Researcher: The target is a plasmid stabilization system protein from Bacteroidota, with this sequence: MSYKIKLLPIVHTDLRKAKKWYHEKSETLAQEFKIEVNKEIDYIGEYPEHYQRKYKELRQSLVTRFPYAIFYLVEEEQKQIIVFGVLHTRRNPEIIRERIKK

The starting binder is: DELVRRLAREMRRFVRRVARRVTRRIKRENGGKLTEASAVEIISQAGRRAFDRLDRLRKREGLSERQYFKVKNAVHEAGLAIFNANLDEVLQ

Co-folded model of the target and the binder:
């Protein structure tokens, strides 16, 4: 049974910024980025425990073929996953750490 | 778990080999230089071929989801190392 996926509102901003950046380089890359992000989110929903904890309970998944990471928490009681960020792997890790403090 | 280690080594070598070829081609097409967009194109092209090969290995070897995940991670980490190296070259 797949876990339910919830994205924090800020994650929609993450995705919009990344897609815009790739769109400015190639419309094909922007489309491929969206596809690969969605595939990885589906994988996280099916196998939430496959990625190790990176900071406290926060887990990090990597988007296929793109230098982006998906940061998430697993809420076992509700059988759901909360996505806290979709960020470029070279971004300052404090960005995601600040989001989880809330 | 020797199978996973062997496949991971094989896939890392494959990713590096494909990325090297793509990098040389893109440099020839761009006056010997890379851009940030080139670095993304390289990992995207190399990754596509690598994951196609991994999917064939998954079927051929009958990998469990856990085994597949470990090899997939090795492919992804190798790709990121290549991306970072290319981006460092661009920024120099």
């Amino acid at each position: 049974m797949s876990y339910k996926i919830k994205l924090l509102p800020i994650v929609h901003t993450d995705l919009r910024k990344a897609k815009k950046w790739y769109h400015e380089k190639s419309e094909t890359l922007a489309q491929e980025f969206k596809i690969e992000v969605n595939k990885e989110i589906d994988y996280i929903g099916e196998y939430p425990e496959h990625y190790q904890r990176k900071y406290k309970e926060l887990r990090q998944s990597l988007v296929t073929r793109f230098p982006y990471a998906i940061f998430y928490l697993v809420e076992e009681e509700q059988k759901q996953i909360i996505v806290f960020g979709v960020l470029h792997t070279r971004r300052n890790p404090e960005i995601i750490r600040e989001r989880i403090k809330k | 778990d020797e199978l996973v280690r062997r496949l991971a080594r094989e896939m890392r070598r494959f990713v590096r080999r494909v990325a090297r070829r793509v990098t040389r081609r893109i440099k020839r097409e761009n006056g010997g230089k890379l851009t940030e967009a080139s670095a993304v194109e390289i990992i995207s092209q190399a990754g596509r071929r690598a994951f196609d090969r991994l999917d064939r290995l998954r079927k051929r070897e009958g990998l469990s989801e856990r085994q597949y995940f470990k090899v997939k991670n090795a492919v992804h980490e190798a790709g990121l190392a290549i991306f970072n190296a290319n981006l460092d070259e661009v920024l120099q």

Modeller: All the structures and binding outcomes here are computed, not measured.

Researcher: Is changing the binder's Phe83 to Ile likely to make it stickier toward the target?

Modeller: No, likely less sticky. In the starting design, Phe83 sits on the binder's third helix and rests against the target's Pro67 and His88. With Ile, no reliable bound arrangement emerges, so there are no new contacts to read. A smaller, branched side chain probably cannot cover the surface that the flat ring does.

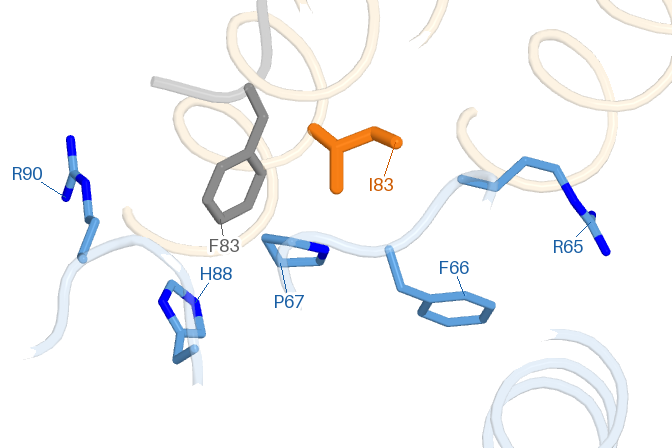
The binder's Phe83 to Ile, with the old side chain gray, the new one orange, and target residues including Pro67, His88 and Arg90 blue. Dashes in these pictures mark polar contacts in a single prediction; the text counts only contacts that most of the models share.

Researcher: Does binding get worse or better with Asp88 to Gln in the starting design?

Modeller: Worse, most likely. Asp88, near the end of the third helix, forms a salt bridge with the target's Arg90, and the Gln design cannot be placed on the target with confidence. Gln can hydrogen bond but is neutral, which suggests that the negative charge matters here.

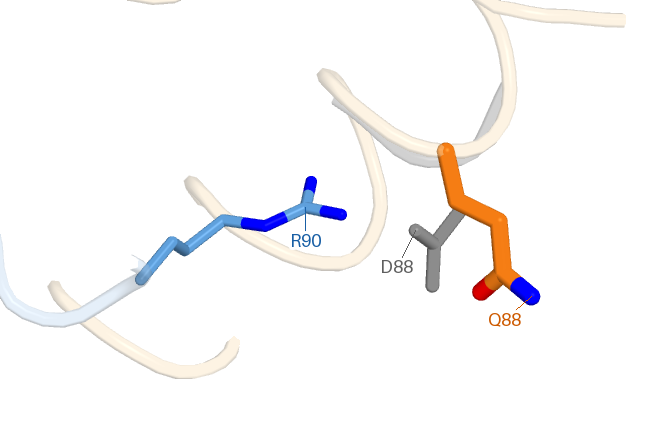
The binder's Asp88 to Gln, with the target's Arg90.

Researcher: Does Glu77 to Ile, together with Phe83 to Gln, help or hurt?

Modeller: It is predicted to hurt. The binder's Glu77, also on helix three, has no lasting contact with the target, while Phe83 lies against the target's Pro67 and His88. The new complex is too uncertain to interpret. Losing the ring is a plausible cause, but this design does not separate the substitutions.

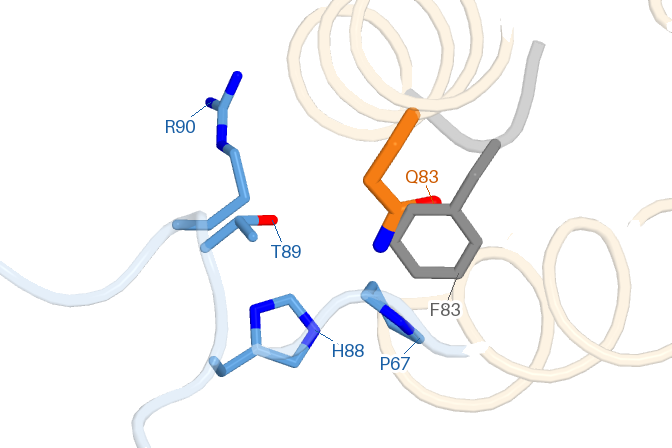
The binder's Phe83 to Gln, with the target's Pro67, His88, Thr89 and Arg90.

Researcher: What are Glu36 to Tyr and Val40 to Tyr likely to do to binding?

Modeller: Likely diminish it. Both positions are on the binder's second helix, where Glu36 meets the target's Trp21, and Val40 meets its Trp21 and Tyr22. The design has no dependable binding geometry. The bulky new rings may crowd this aromatic patch, though either substitution could be responsible.

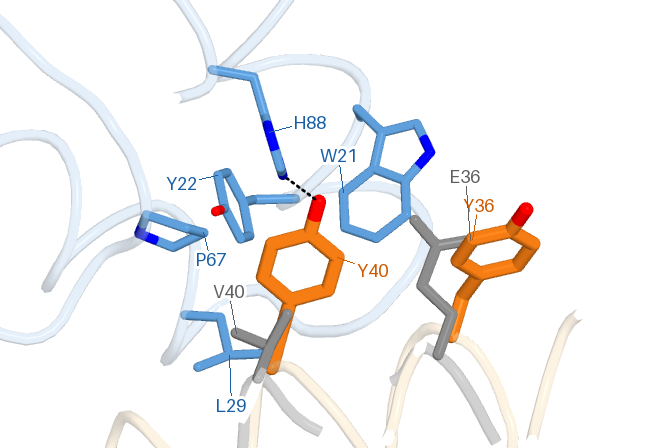
The binder's Val40 to Tyr and Glu36 to Tyr, with target residues including Trp21, Tyr22 and Leu29.

Researcher: Tell me whether Ser44 to Gly affects how the binder binds the target.

Modeller: It seems to: predicted binding weakens. Ser44, on helix two, hydrogen bonds to the target's Arg65, and with Gly the binder's placement becomes uncertain. Gly removes the hydroxyl and tends to destabilize helices, and either effect could contribute. The starting binder remains the best design so far.

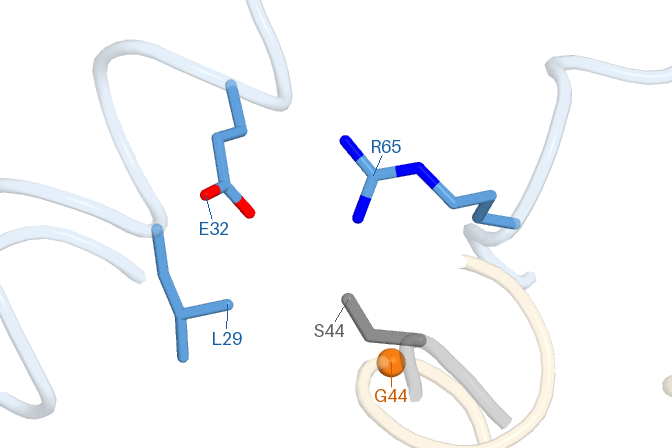
The binder's Ser44 to Gly, with the target's Leu29, Glu32 and Arg65.

Researcher: Is Arg48 to Gln likely to make the binder stickier?

Modeller: No, likely about unchanged. Arg48, a turn further along helix two, only grazes the target's Arg65. Gln settles against that residue, and the binder's Ser44 gains a backbone hydrogen bond to it. These contacts look favorable and do not explain the flat result. The substitution is not kept.

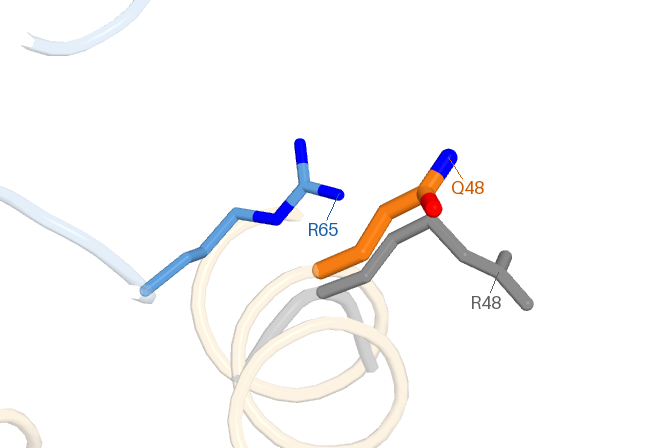
The binder's Arg48 to Gln, with the target's Arg65.

Researcher: Can you tell me whether binding gets worse or better with Ala37 to Leu?

Modeller: Far better, most likely. Ala37, on helix two, hardly reaches the target's Lys25, whereas Leu lies against it. Lysine has a long hydrocarbon stem beneath its charged tip, and the larger side chain probably buries some of it. Elsewhere, the binder's Ser44 gains a backbone hydrogen bond to the target's Arg65, and the binder's Arg66 meets the target's His50, although Val40 loses touch with the target's Trp21. This becomes the best design so far.

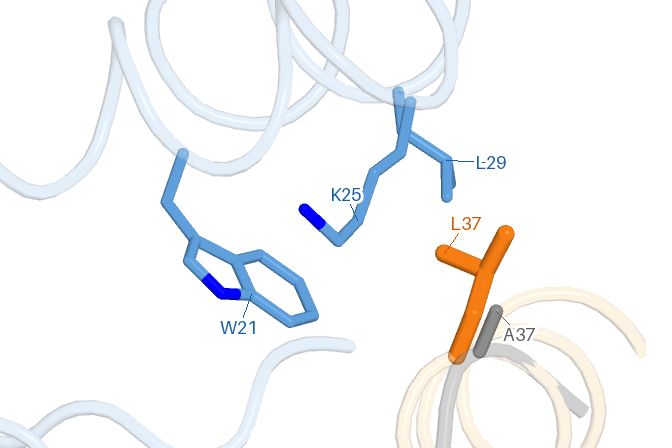
The binder's Ala37 to Leu, with the target's Trp21, Lys25 and Leu29.

Researcher: With Leu37 in place, does Phe83 to Tyr help or hurt?

Modeller: It helps, in the prediction. Tyr preserves the ring's contacts with the target's Pro67 and His88 and adds a hydrogen bond to His88. Unlike Ile or Gln, it offers both a broad aromatic face and a polar tip, which appears to suit this spot. Tyr83 is carried forward with Leu37.

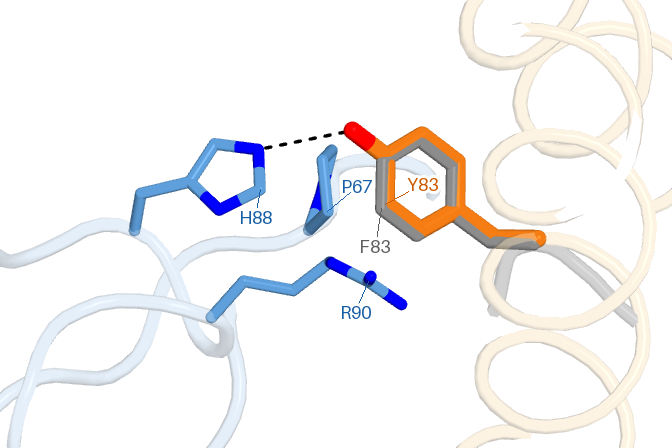
The binder's Phe83 to Tyr, with the target's Pro67, His88 and Arg90.

Researcher: What is Glu36 to Ile, combined with Asp88 to Gln, likely to do to binding?

Modeller: Likely diminish it greatly. Ile36 leans on the target's Trp21 as Glu did, but Gln88 only brushes the target's Arg90, where Asp made a salt bridge. Since Asp88 to Gln is also unfavorable alone, the lost charge pair is the likelier cause, though a cost from Ile36 cannot be excluded. Neither is kept.

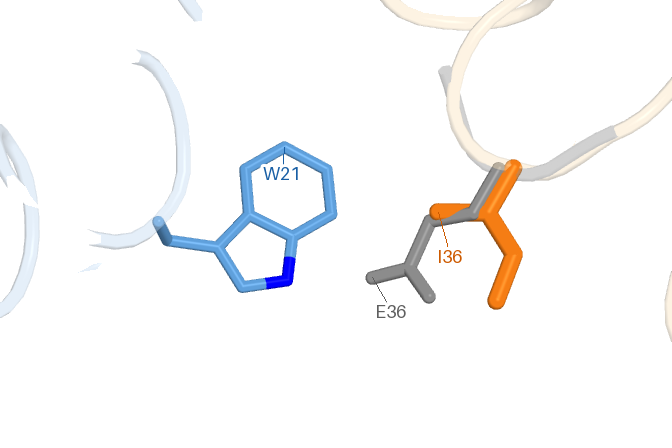
The binder's Glu36 to Ile, with the target's Trp21.

Researcher: Tell me whether His76 to Gln, with Leu87 to Met, affects binding.

Modeller: It seems to: predicted binding improves greatly. Both are on helix three. His76 touches the target's Leu62 and Thr64 and hydrogen bonds to Thr64. Gln keeps that bond and the Leu62 contact, and adds hydrogen bonds to the target's Tyr51 and the backbone of Leu62. Its flexible amide, both donor and acceptor, may fit these partners better than a rigid ring. Met87 rests on the target's Arg90, as Leu did.

The binder's Ile43, Glu77 and Tyr83 also gain contact with the target's Phe66, Leu62 and Arg90, respectively, while the binder's Leu80 parts from Leu62. The contacts point toward Gln76, but the gain belongs to the pair, and both join the best design so far.

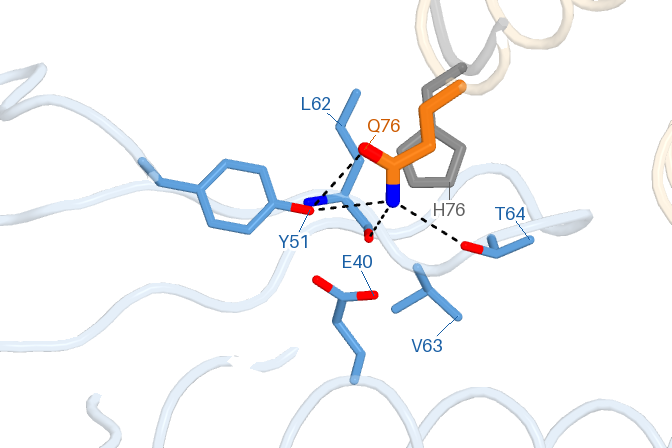
The binder's His76 to Gln, with target residues including Tyr51, Leu62 and Thr64.

Researcher: Are Glu65 to Arg and Phe69 to Met likely to make that binder stickier?

Modeller: No, likely less sticky. Early in helix three, the binder's new Arg65 keeps Glu's contact with the target's Tyr47 and adds a salt bridge to its Glu46. Met69 touches the target's Tyr43, His50 and Tyr51, as Phe did, plus Tyr47. Despite further gains elsewhere, the binder's Gln76 trades its hydrogen bond to the target's Tyr51 for one to its Glu40, and the binder's Arg66 and Glu77 lose their contacts. A flexible Met may fit this aromatic cluster less well than Phe, but neither substitution is isolated. Both are dropped.

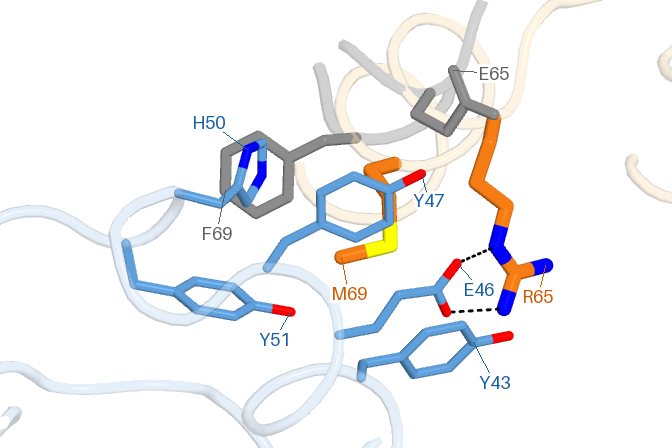
The binder's Phe69 to Met and Glu65 to Arg, with the target's Tyr43, Glu46, Tyr47, His50 and Tyr51.

Researcher: Does binding get worse or better with Leu80 to Ile?

Modeller: Most likely neither. On helix three, Leu80 sits against the target's Pro67 and Thr89, while Ile sits against its Pro67 and Leu62. A salt bridge also appears between the binder's Arg48 and the target's Glu32. These equally sized hydrophobic side chains seem to make an even trade, and Leu stays.

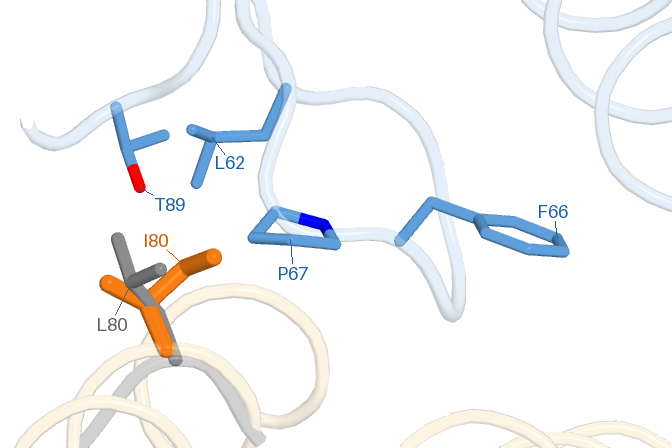
The binder's Leu80 to Ile, with the target's Leu62, Phe66, Pro67 and Thr89.

Researcher: Does Phe69 to Leu, together with Tyr83 to His, help or hurt?

Modeller: It is expected to hurt. Leu69 keeps contact with the target's Tyr43 and His50 but exchanges Tyr51 for Tyr47. His83 retains only the target's Pro67, giving up Arg90 and His88, hydrogen bond included. Among other shifts, the binder's Gln76 again loses its bond to the target's Tyr51. That happens in both designs replacing Phe69, so its ring may help position Tyr51, though either substitution could cause the decline. Phe69 and Tyr83 stay.

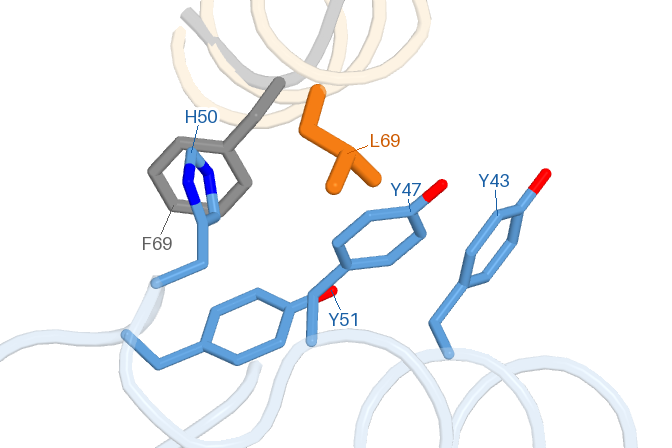
The binder's Phe69 to Leu, with the target's Tyr43, Tyr47, His50 and Tyr51.

Researcher: What's Glu36 to Lys likely to do to binding?

Modeller: Likely nothing. Either side chain lies against the target's Trp21. Since reversing the charge makes little difference, the contact probably relies on the hydrocarbon stem that both possess. Glu36 is retained.

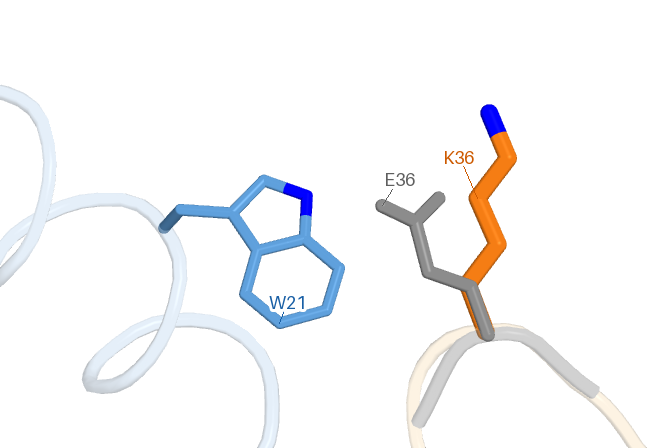
The binder's Glu36 to Lys, with the target's Trp21.

Researcher: Tell me whether Ile43 to Met affects how the binder binds.

Modeller: It doesn't appear to, in the prediction. Ile43, on helix two, nestles against the target's Arg65 and Phe66, and Met extends that contact to Pro67 in the same loop. The cost of ordering a more flexible side chain may offset the extra reach. Ile43 stays.

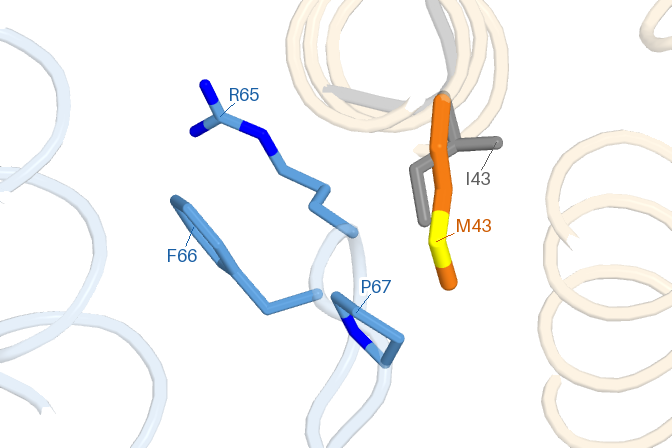
The binder's Ile43 to Met, with the target's Arg65, Phe66 and Pro67.

Researcher: Are Arg66 to Tyr and Asn73 to Phe likely to make the binder stickier?

Modeller: No, likely about the same. On helix three, Tyr66 touches the target's His50 as Arg did. Phe73 presses against the target's Tyr51 and Leu62, which Asn only skims, but the binder's Glu77 loses contact with Leu62. The pair may simply redistribute packing, and it is not carried forward.

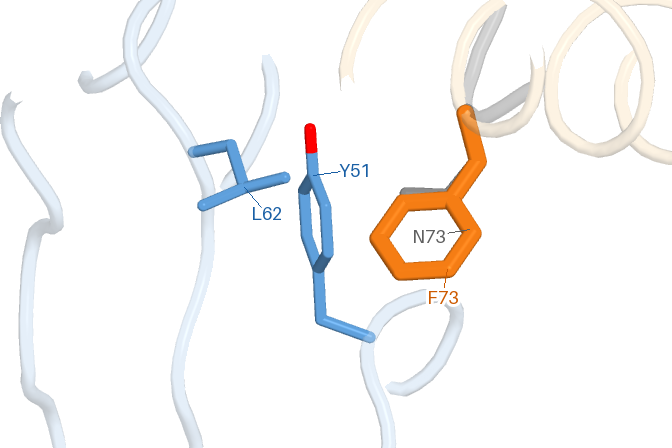
The binder's Asn73 to Phe, with the target's Tyr51 and Leu62.

Researcher: Which design is best overall?

Modeller: The one combining Ala37 to Leu, His76 to Gln, Phe83 to Tyr and Leu87 to Met. It is predicted to bind far better than the start, with a confidently modelled interface. Its sequence is: DELVRRLAREMRRFVRRVARRVTRRIKRENGGKLTELSAVEIISQAGRRAFDRLDRLRKREGLSERQYFKVKNAVQEAGLAIYNANMDEVLQ

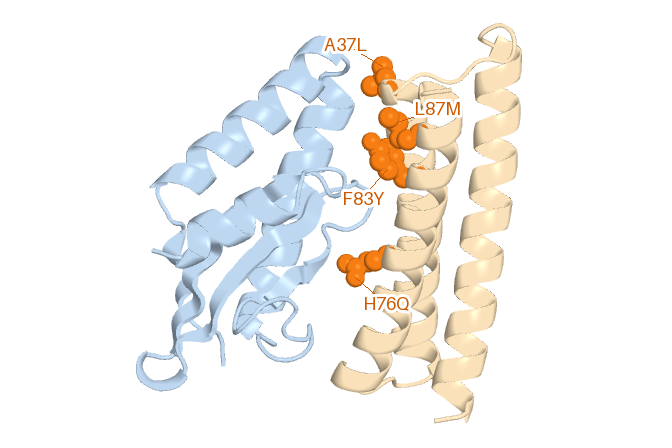
The whole final complex, with the target pale blue, the binder pale orange and the side chains that differ from the start as orange spheres.

Researcher: What does this target want from a binder?

Modeller: On the binder's second helix, the predictions favor a hydrophobic Leu37 against the target's Trp21 and Lys25, a compact Val40 beside its Tyr22, Leu29 and Phe66, and a hydrogen-bonding Ser44 facing its Glu32 and Arg65.

On the third helix, they favor an aromatic Phe69 among the target's Tyr43, His50 and Tyr51, and the amide of Gln76 linking its Tyr51, Leu62 and Thr64, accompanied by Met87. Tyr83 supplies a ring and a hydrogen bond at the target's His88, and an acidic Asp88 pairs with its Arg90. The evidence for binder positions 40, 69, 76 and 87 comes only from paired substitutions. The binder's Lys72 and Asn84 also make polar contacts, but are never varied.

The predictions disfavor Gly at binder position 44, a neutral Gln at 88, and designs with smaller side chains at 83, no ring at 69, or Tyr at both 36 and 40. Lys36, Met43, Gln48 and Ile80 are each tolerated without benefit, so an added contact does not by itself mean stronger predicted binding.